Editing a nanobody against the bacterial protein EDM80_04685

A helical glutamate stood out on the target, UPF0235 protein EDM80_04685, because the starting nanobody reached it with both CDR1 and CDR3. All structures and outcomes here were computed by structure prediction, and none was measured in an assay.

Target: MSRLEIKPTRDGLSLRLRVLPKGSHDRVSGPYGGALKVSVRAAPERGKATEAVVKLLAEVLGVPRKDVEVVSGLTSQDKVVVIRGRHGSAADLERVLLAECGEPVGSPWSGTLRCRG

Starting nanobody: QVQLVESGGGLVQPGGSLRLSCVASGFTSNVNATNWFRQAPGKEREFVAGVRGFNGDTYYADSVKGRFTVSRDDAKNTVYLQMNSLKPEDTGVYYCKRYSNSLGRILWGQGTQVTVSS

In silico complex, binder last:
């Protein structure tokens, strides 16, 4: 059962985020109602949190920053991001993101999150 | 503790080969992207090669394509850089770079010196 709502788009893969600004660290925190919860140190105003999120995801996935675009929720904690290009499948994307949280990907039983945050 | 340790550098003649290792310890994931960078004296760090966590694809700077190969051993949490047909221009300190979710930041190893000289 997929823990993240990742959808194919014309340009790549779309992923919902729940962004927690002004945190202690920039990190992936785990699933949150189909979205990926991420924490960033940056303040929420003036696009700083958005820039931090883009940078974080690019580093985690190993894709160029230009391929990570926030397409919705630029001023909201609830964002939609598109990972542009042919970097992998939705399952690959979920696997990498959940592995950062210590979640076994594809496990039908993963009731305890191991991510920090 | 979370760390990256490079090894395998040394002095080699032009045309020679070296294999660098980047051993990661303390990371929660072994599928994260890992990249190699190098820095010559007086210059900025430059990208050399990497492996994506997303699908495991490898990718290379134009200056090293066909000569360098990245590989990954997930069981050992180690990424290798095989460097063949080395040139004096490849001289520099080689660093591996990897994001640490537990620390919430990018980590760099200490670097390993590669010197290509007659």

Numbering is sequential along each chain, with no antibody scheme. That glutamate was target E100, and near it lay a greasy patch including target L13, L61 and L93, occupied by nanobody F54. Each candidate edited the nanobody and was compared with the parent sequence, the best design up to then.

1. N55P/G56S changed CDR2, where N55 lay against target H87 and hydrogen-bonded to its backbone, and G56 had no steady partner. The modelled interaction got much stronger, making this the parent sequence. In a shifted pose, P55 met target R86, the S56 backbone bonded to target D92, and nanobody F54 reached target L13, I83 and S89. A stiffer loop may have seated the aromatic ring better.

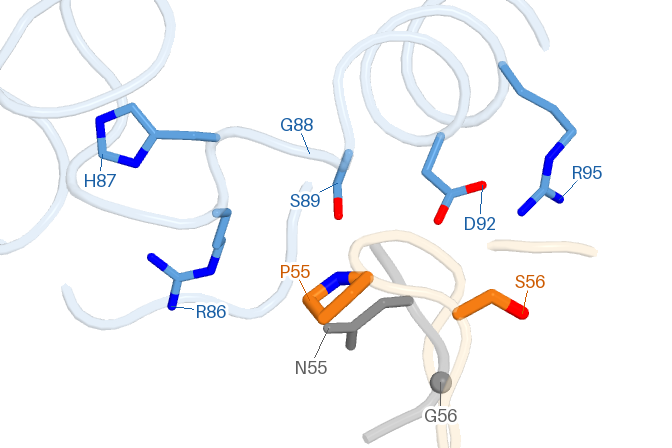
N55P/G56S near target R86, H87 and D92, with old side chains gray, new ones orange and target residues blue. Throughout, dashed lines are the polar contacts of just the one model drawn; the text goes by what most predictions agree on, which may be fewer bonds.

2. S29M/S56L replaced a CDR1 serine resting on target A99 and E100 and the serine bonded to target D92. The candidate scored below the parent sequence. The pose moved and neither new residue found a steady partner, suggesting that these spots had little use for longer, greasy side chains.

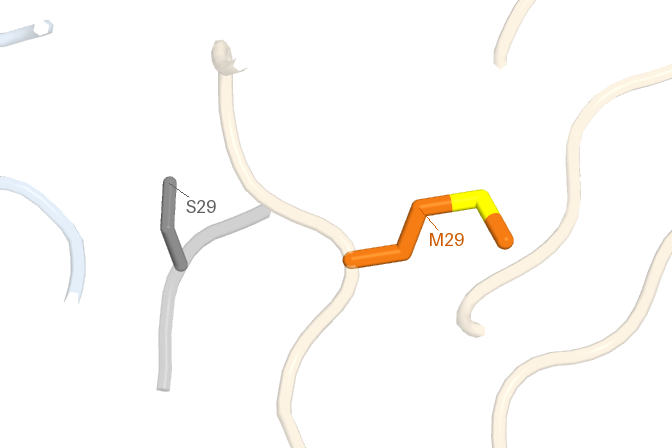
S29M, with the old binder laid onto the new pose and no target residue close enough to draw.

3. F27I/G53P/S102T touched all three loops. F27 had no steady contact, G53 grazed target D92, R95 and V96, and S102 grazed target H25. A weaker binder was expected. P53 settled against target L61 and V96, but nanobody F54 lost target I83 and nanobody T28 lost its bond to the target E100 backbone, perhaps outweighing the gain.

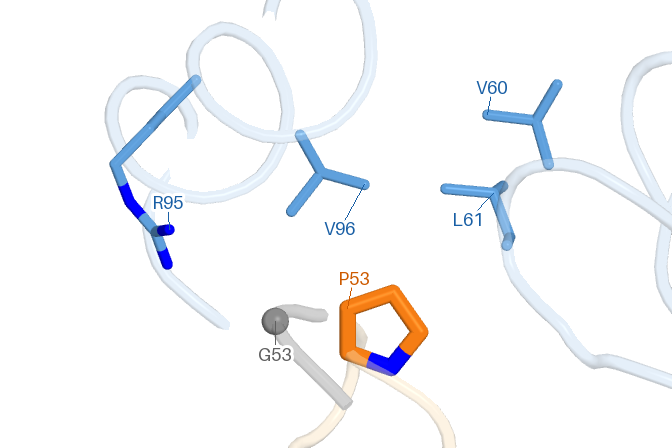
G53P beside target V60, L61, R95 and V96.

4. F54Y/I106R altered the ring in the greasy patch and a CDR3 residue lying on target E59. The pair was predicted to be deleterious. Y54 kept target L13 and L93 but lost L61 and I83, while R106 formed a salt bridge with target E59 close to the like-charged target K55. Either a hydroxyl among hydrocarbons or charge repulsion could have been responsible.

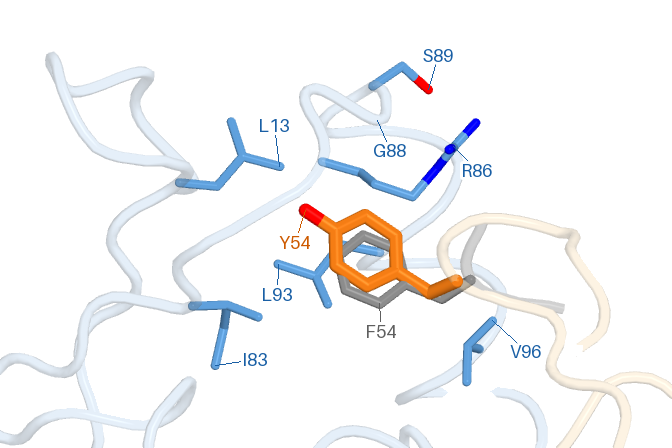
F54Y among target L13, I83, L93 and V96.

5. S56R/G104Y replaced the serine bonded to target D92 and a CDR3 glycine that brushed target D26. The modelled interaction got much weaker. Y104 lay against target H25 and R27, but R56 found no partner and nanobody N101 lost target R27. The tyrosine may have displaced a useful contact.

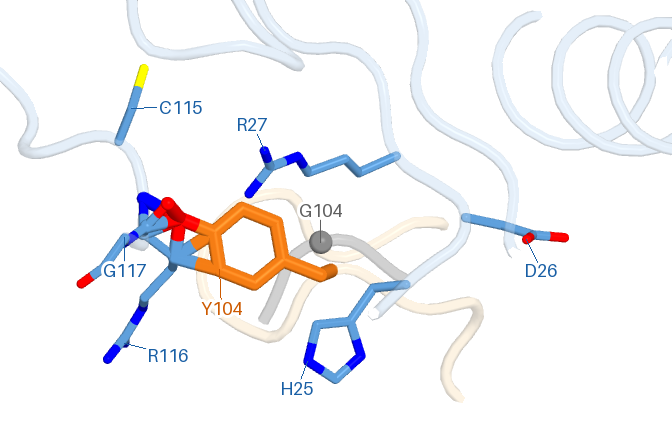
G104Y near target H25, D26 and R27, with the old binder laid onto the new pose.

6. G26P/P55R changed a CDR1 glycine that skimmed target P104 and the proline on target R86. It scored far below the parent sequence. The complex could not be placed reliably, so contacts offered no explanation, though moving prolines in or out could have reshaped both loops.

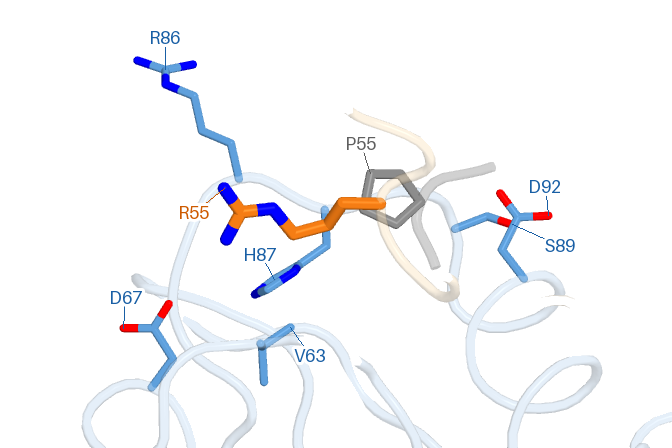
P55R near target R86, H87 and D92.

7. G26A/F54S/N101I combined that glycine with the patch-filling ring and a CDR3 asparagine bonded to the backbone of target V28 and E100. A much weaker binder was expected, and no dependable pose emerged. Serine probably could not fill the patch, and isoleucine has no side-chain hydrogen bonds to offer.

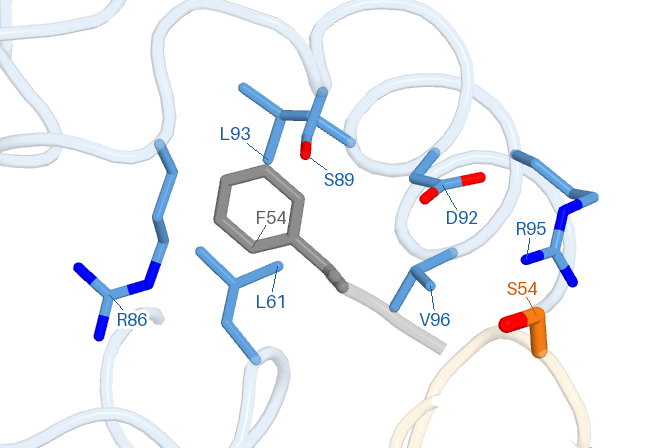
F54S near target L61, D92 and L93, with the variant laid onto the earlier design's pose.

8. F27V/G53N revisited F27, which had no steady partner, and G53, at the fringe of target D92, R95 and V96. The predicted effect was strongly deleterious. Contacts at both positions stayed the same and explained little. Nanobody T28 again lost target E100, so F27 may have been supporting CDR1 from within.

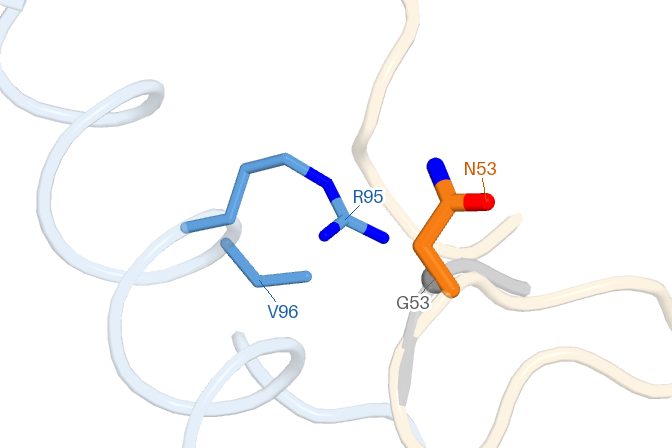
G53N beside target R95 and V96.

9. G26S/F54E/S56D changed the glycine by target P104, the ring in the patch and the serine on target D92. The modelled interaction weakened sharply, leaving no trustworthy pose. Acidic side chains were plausibly a poor match for a greasy surface bordered by an aspartate.

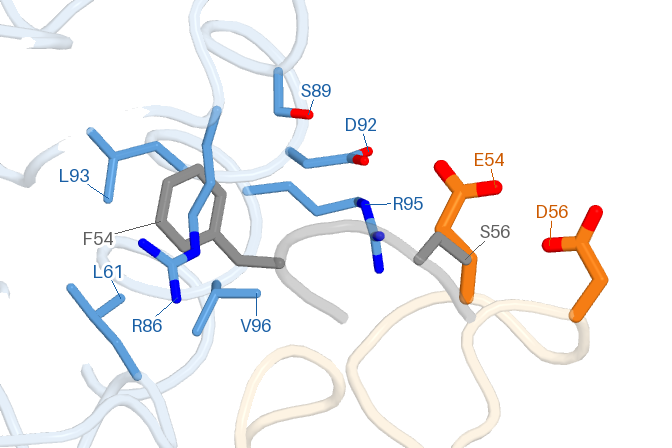
F54E and S56D near target L61, D92 and L93, with the variant laid onto the earlier design's pose.

10. P55G/S56G removed the side chains of the residues touching target R86 and D92. This scored below the parent sequence. The pose shifted, G55 only grazed target H87, and G56 lost target D92. New backbone bonds from CDR2 to target L61 apparently did not compensate for a floppier loop.

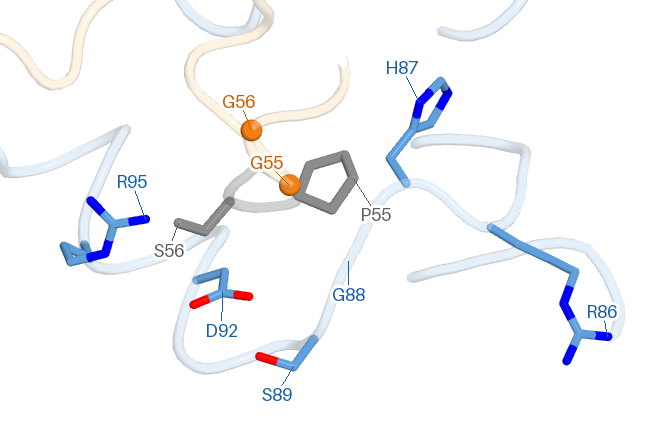
P55G/S56G near target R86, H87 and D92.

11. S56R/N101H replaced the serine on target D92 and the asparagine spanning target R27, V28 and E100. The candidate was expected to be a far weaker binder. R56 again had no partner, and in a shifted pose H101 turned toward target V96, A99 and E100. Losing the asparagine's backbone bonds likely contributed.

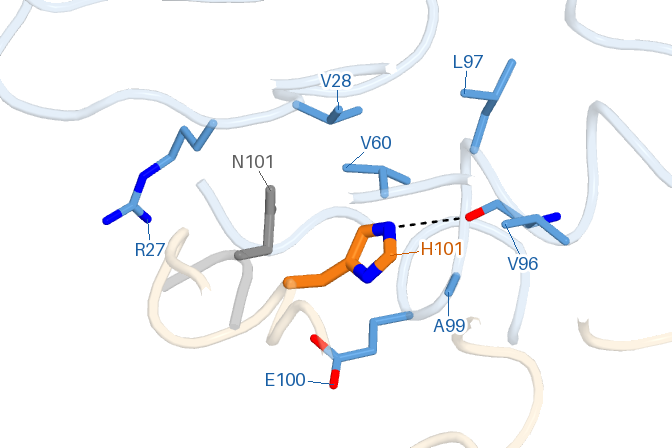
N101H among target R27, V28, V96 and E100.

12. G26Y/F27W/S29G rewrote a CDR1 stretch that skimmed target P104 through G26 and rested on target A99 and E100 through S29, with F27 lacking a partner. It was predicted to be highly deleterious. W27 reached target P104, P108, G111 and L113, but the pose moved, G29 lost its contacts and nanobody V31 left target V96. The loop seemed to have traded away its hold on the helix.

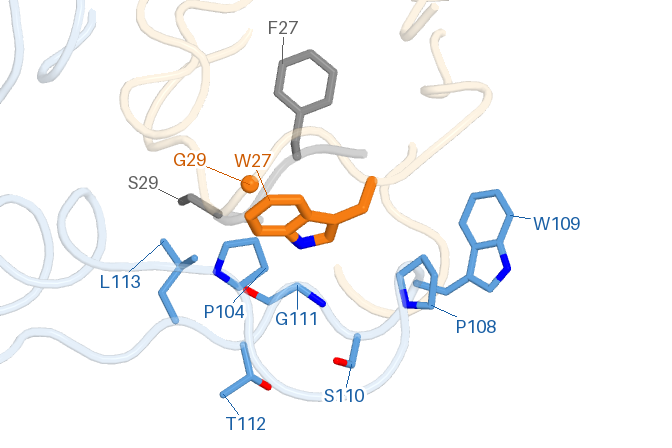
F27W and S29G near target P104, P108 and L113, with the old binder laid onto the new pose.

13. N101H/I106V changed the asparagine bonded to target V28 and E100 and trimmed the isoleucine on target E59. The modelled interaction got weaker. V106 kept its partner, whereas H101 merely lay against target E100. As in candidate 11, histidine failed to reproduce the asparagine's bonds, a likely cost.

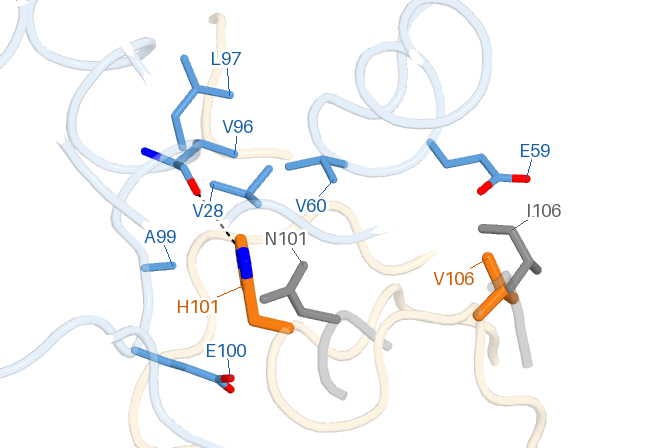
N101H/I106V near target V28, E59 and E100.

14. G26A/Y99P changed the glycine by target P104 and a CDR3 tyrosine spread over target L56, E59, V60 and E100. It scored far below the parent sequence and gave no reliable pose. Proline probably could not cover that surface. However, every candidate that had lost its pose also lacked G26, so the blame was unclear.

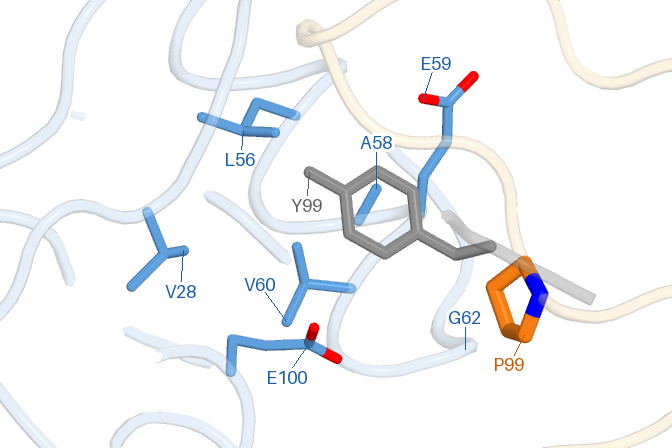
Y99P near target L56, E59 and V60, with the variant laid onto the earlier design's pose.

15. A33P/G53A/F54W changed the ring in the patch and two small residues, A33 brushing target G62 and G53 brushing target D92, R95 and V96. The modelled interaction got stronger, and this became the parent sequence. P33 settled onto target V60, L61 and G62, while A53 only grazed target V96. W54 kept the greasy core, added target V63, H87 and G88, and bonded to the target S89 backbone. A large ring with a hydrogen-bond donor plausibly suited the patch, though P33 may have shared the credit.

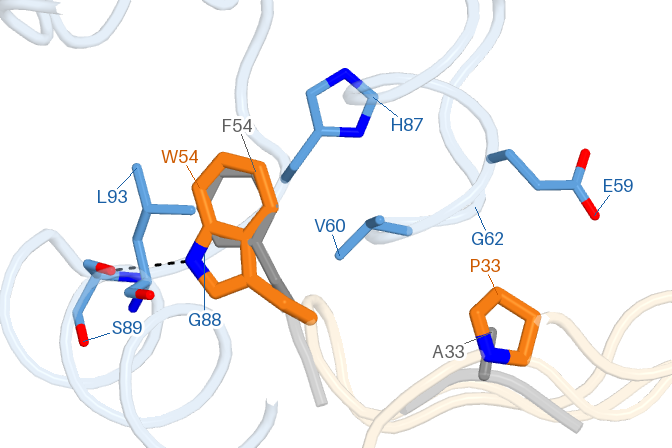
F54W and A33P near target V60, G62, S89 and L93.

16. S100D/L103F edited CDR3, where S100 had no steady partner and L103 skimmed target H25 and R27. The pair was predicted to be beneficial and was carried forward. D100 made no steady contact, but the F103 backbone bonded to target H25 and the nanobody G104 backbone to target R41. The gain may therefore have come from a better-positioned loop.

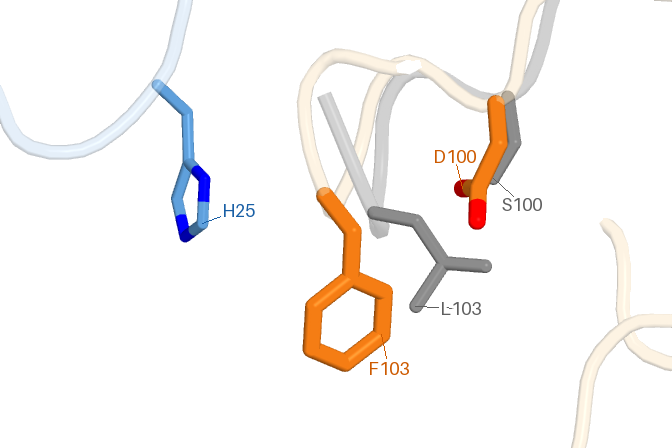
L103F/S100D with target H25.

17. P55W/S102Y enlarged the proline, by then resting on target H87, and a serine grazing target H25 and R27. A much weaker binder was expected. W55 reached target R86, D92, L93 and V96, and the Y102 backbone bonded to target R27, but the pose shifted and nanobody W54 lost target L13. The adjacent tryptophans may have competed for one patch.

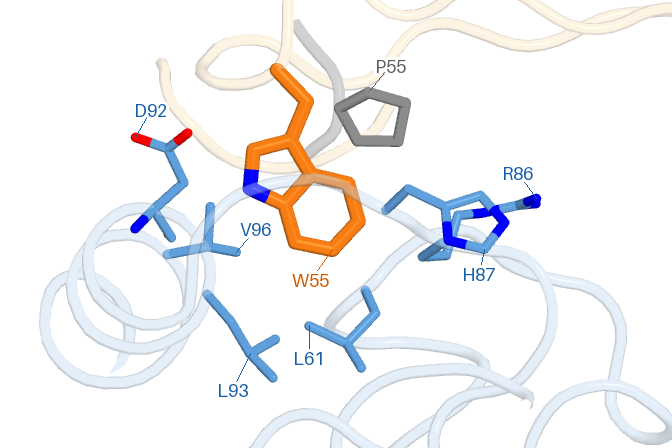
P55W near target R86, D92, L93 and V96.

Candidate 16 was the best overall, with a confidently modelled interface, and was expected to be a much stronger binder than the start. It carried A33P/G53A/F54W/N55P/G56S/S100D/L103F.

Final nanobody: QVQLVESGGGLVQPGGSLRLSCVASGFTSNVNPTNWFRQAPGKEREFVAGVRAWPSDTYYADSVKGRFTVSRDDAKNTVYLQMNSLKPEDTGVYYCKRYDNSFGRILWGQGTQVTVSS

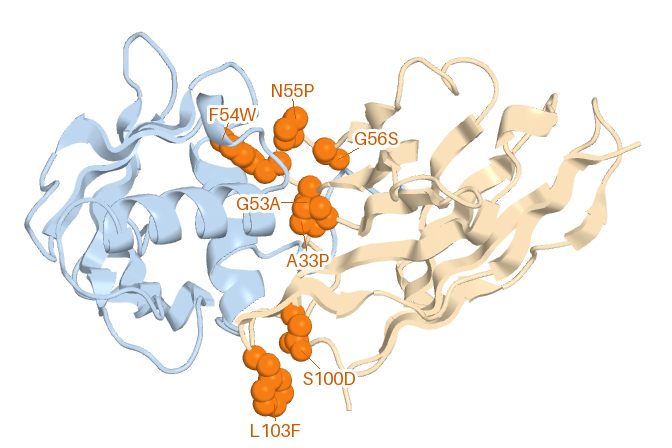
The final complex, with the target pale blue, the nanobody pale orange and side chains that differ from the start as orange spheres.

Although edits always came in groups, the predictions favored a large aromatic at nanobody position 54, ideally tryptophan, against target L13, L61, V63, I83 and L93, followed by proline and serine at 55 and 56. In CDR1 they favored P33 on target V60 through G62, with the compact S29, V31 and N32 along target V96, A99 and E100. In CDR3 they favored Y99 over target L56 and V60, N101 bonding to the backbone of target V28 and E100, K97 and I106 at target E59, and a loop whose backbone reached target H25 and R41.

The predictions went against candidates that put small polar or charged residues at nanobody position 54, added bulk at 55 or 56, or replaced G26, F27 or N101. New contacts generally did not pay when established ones were lost along the way.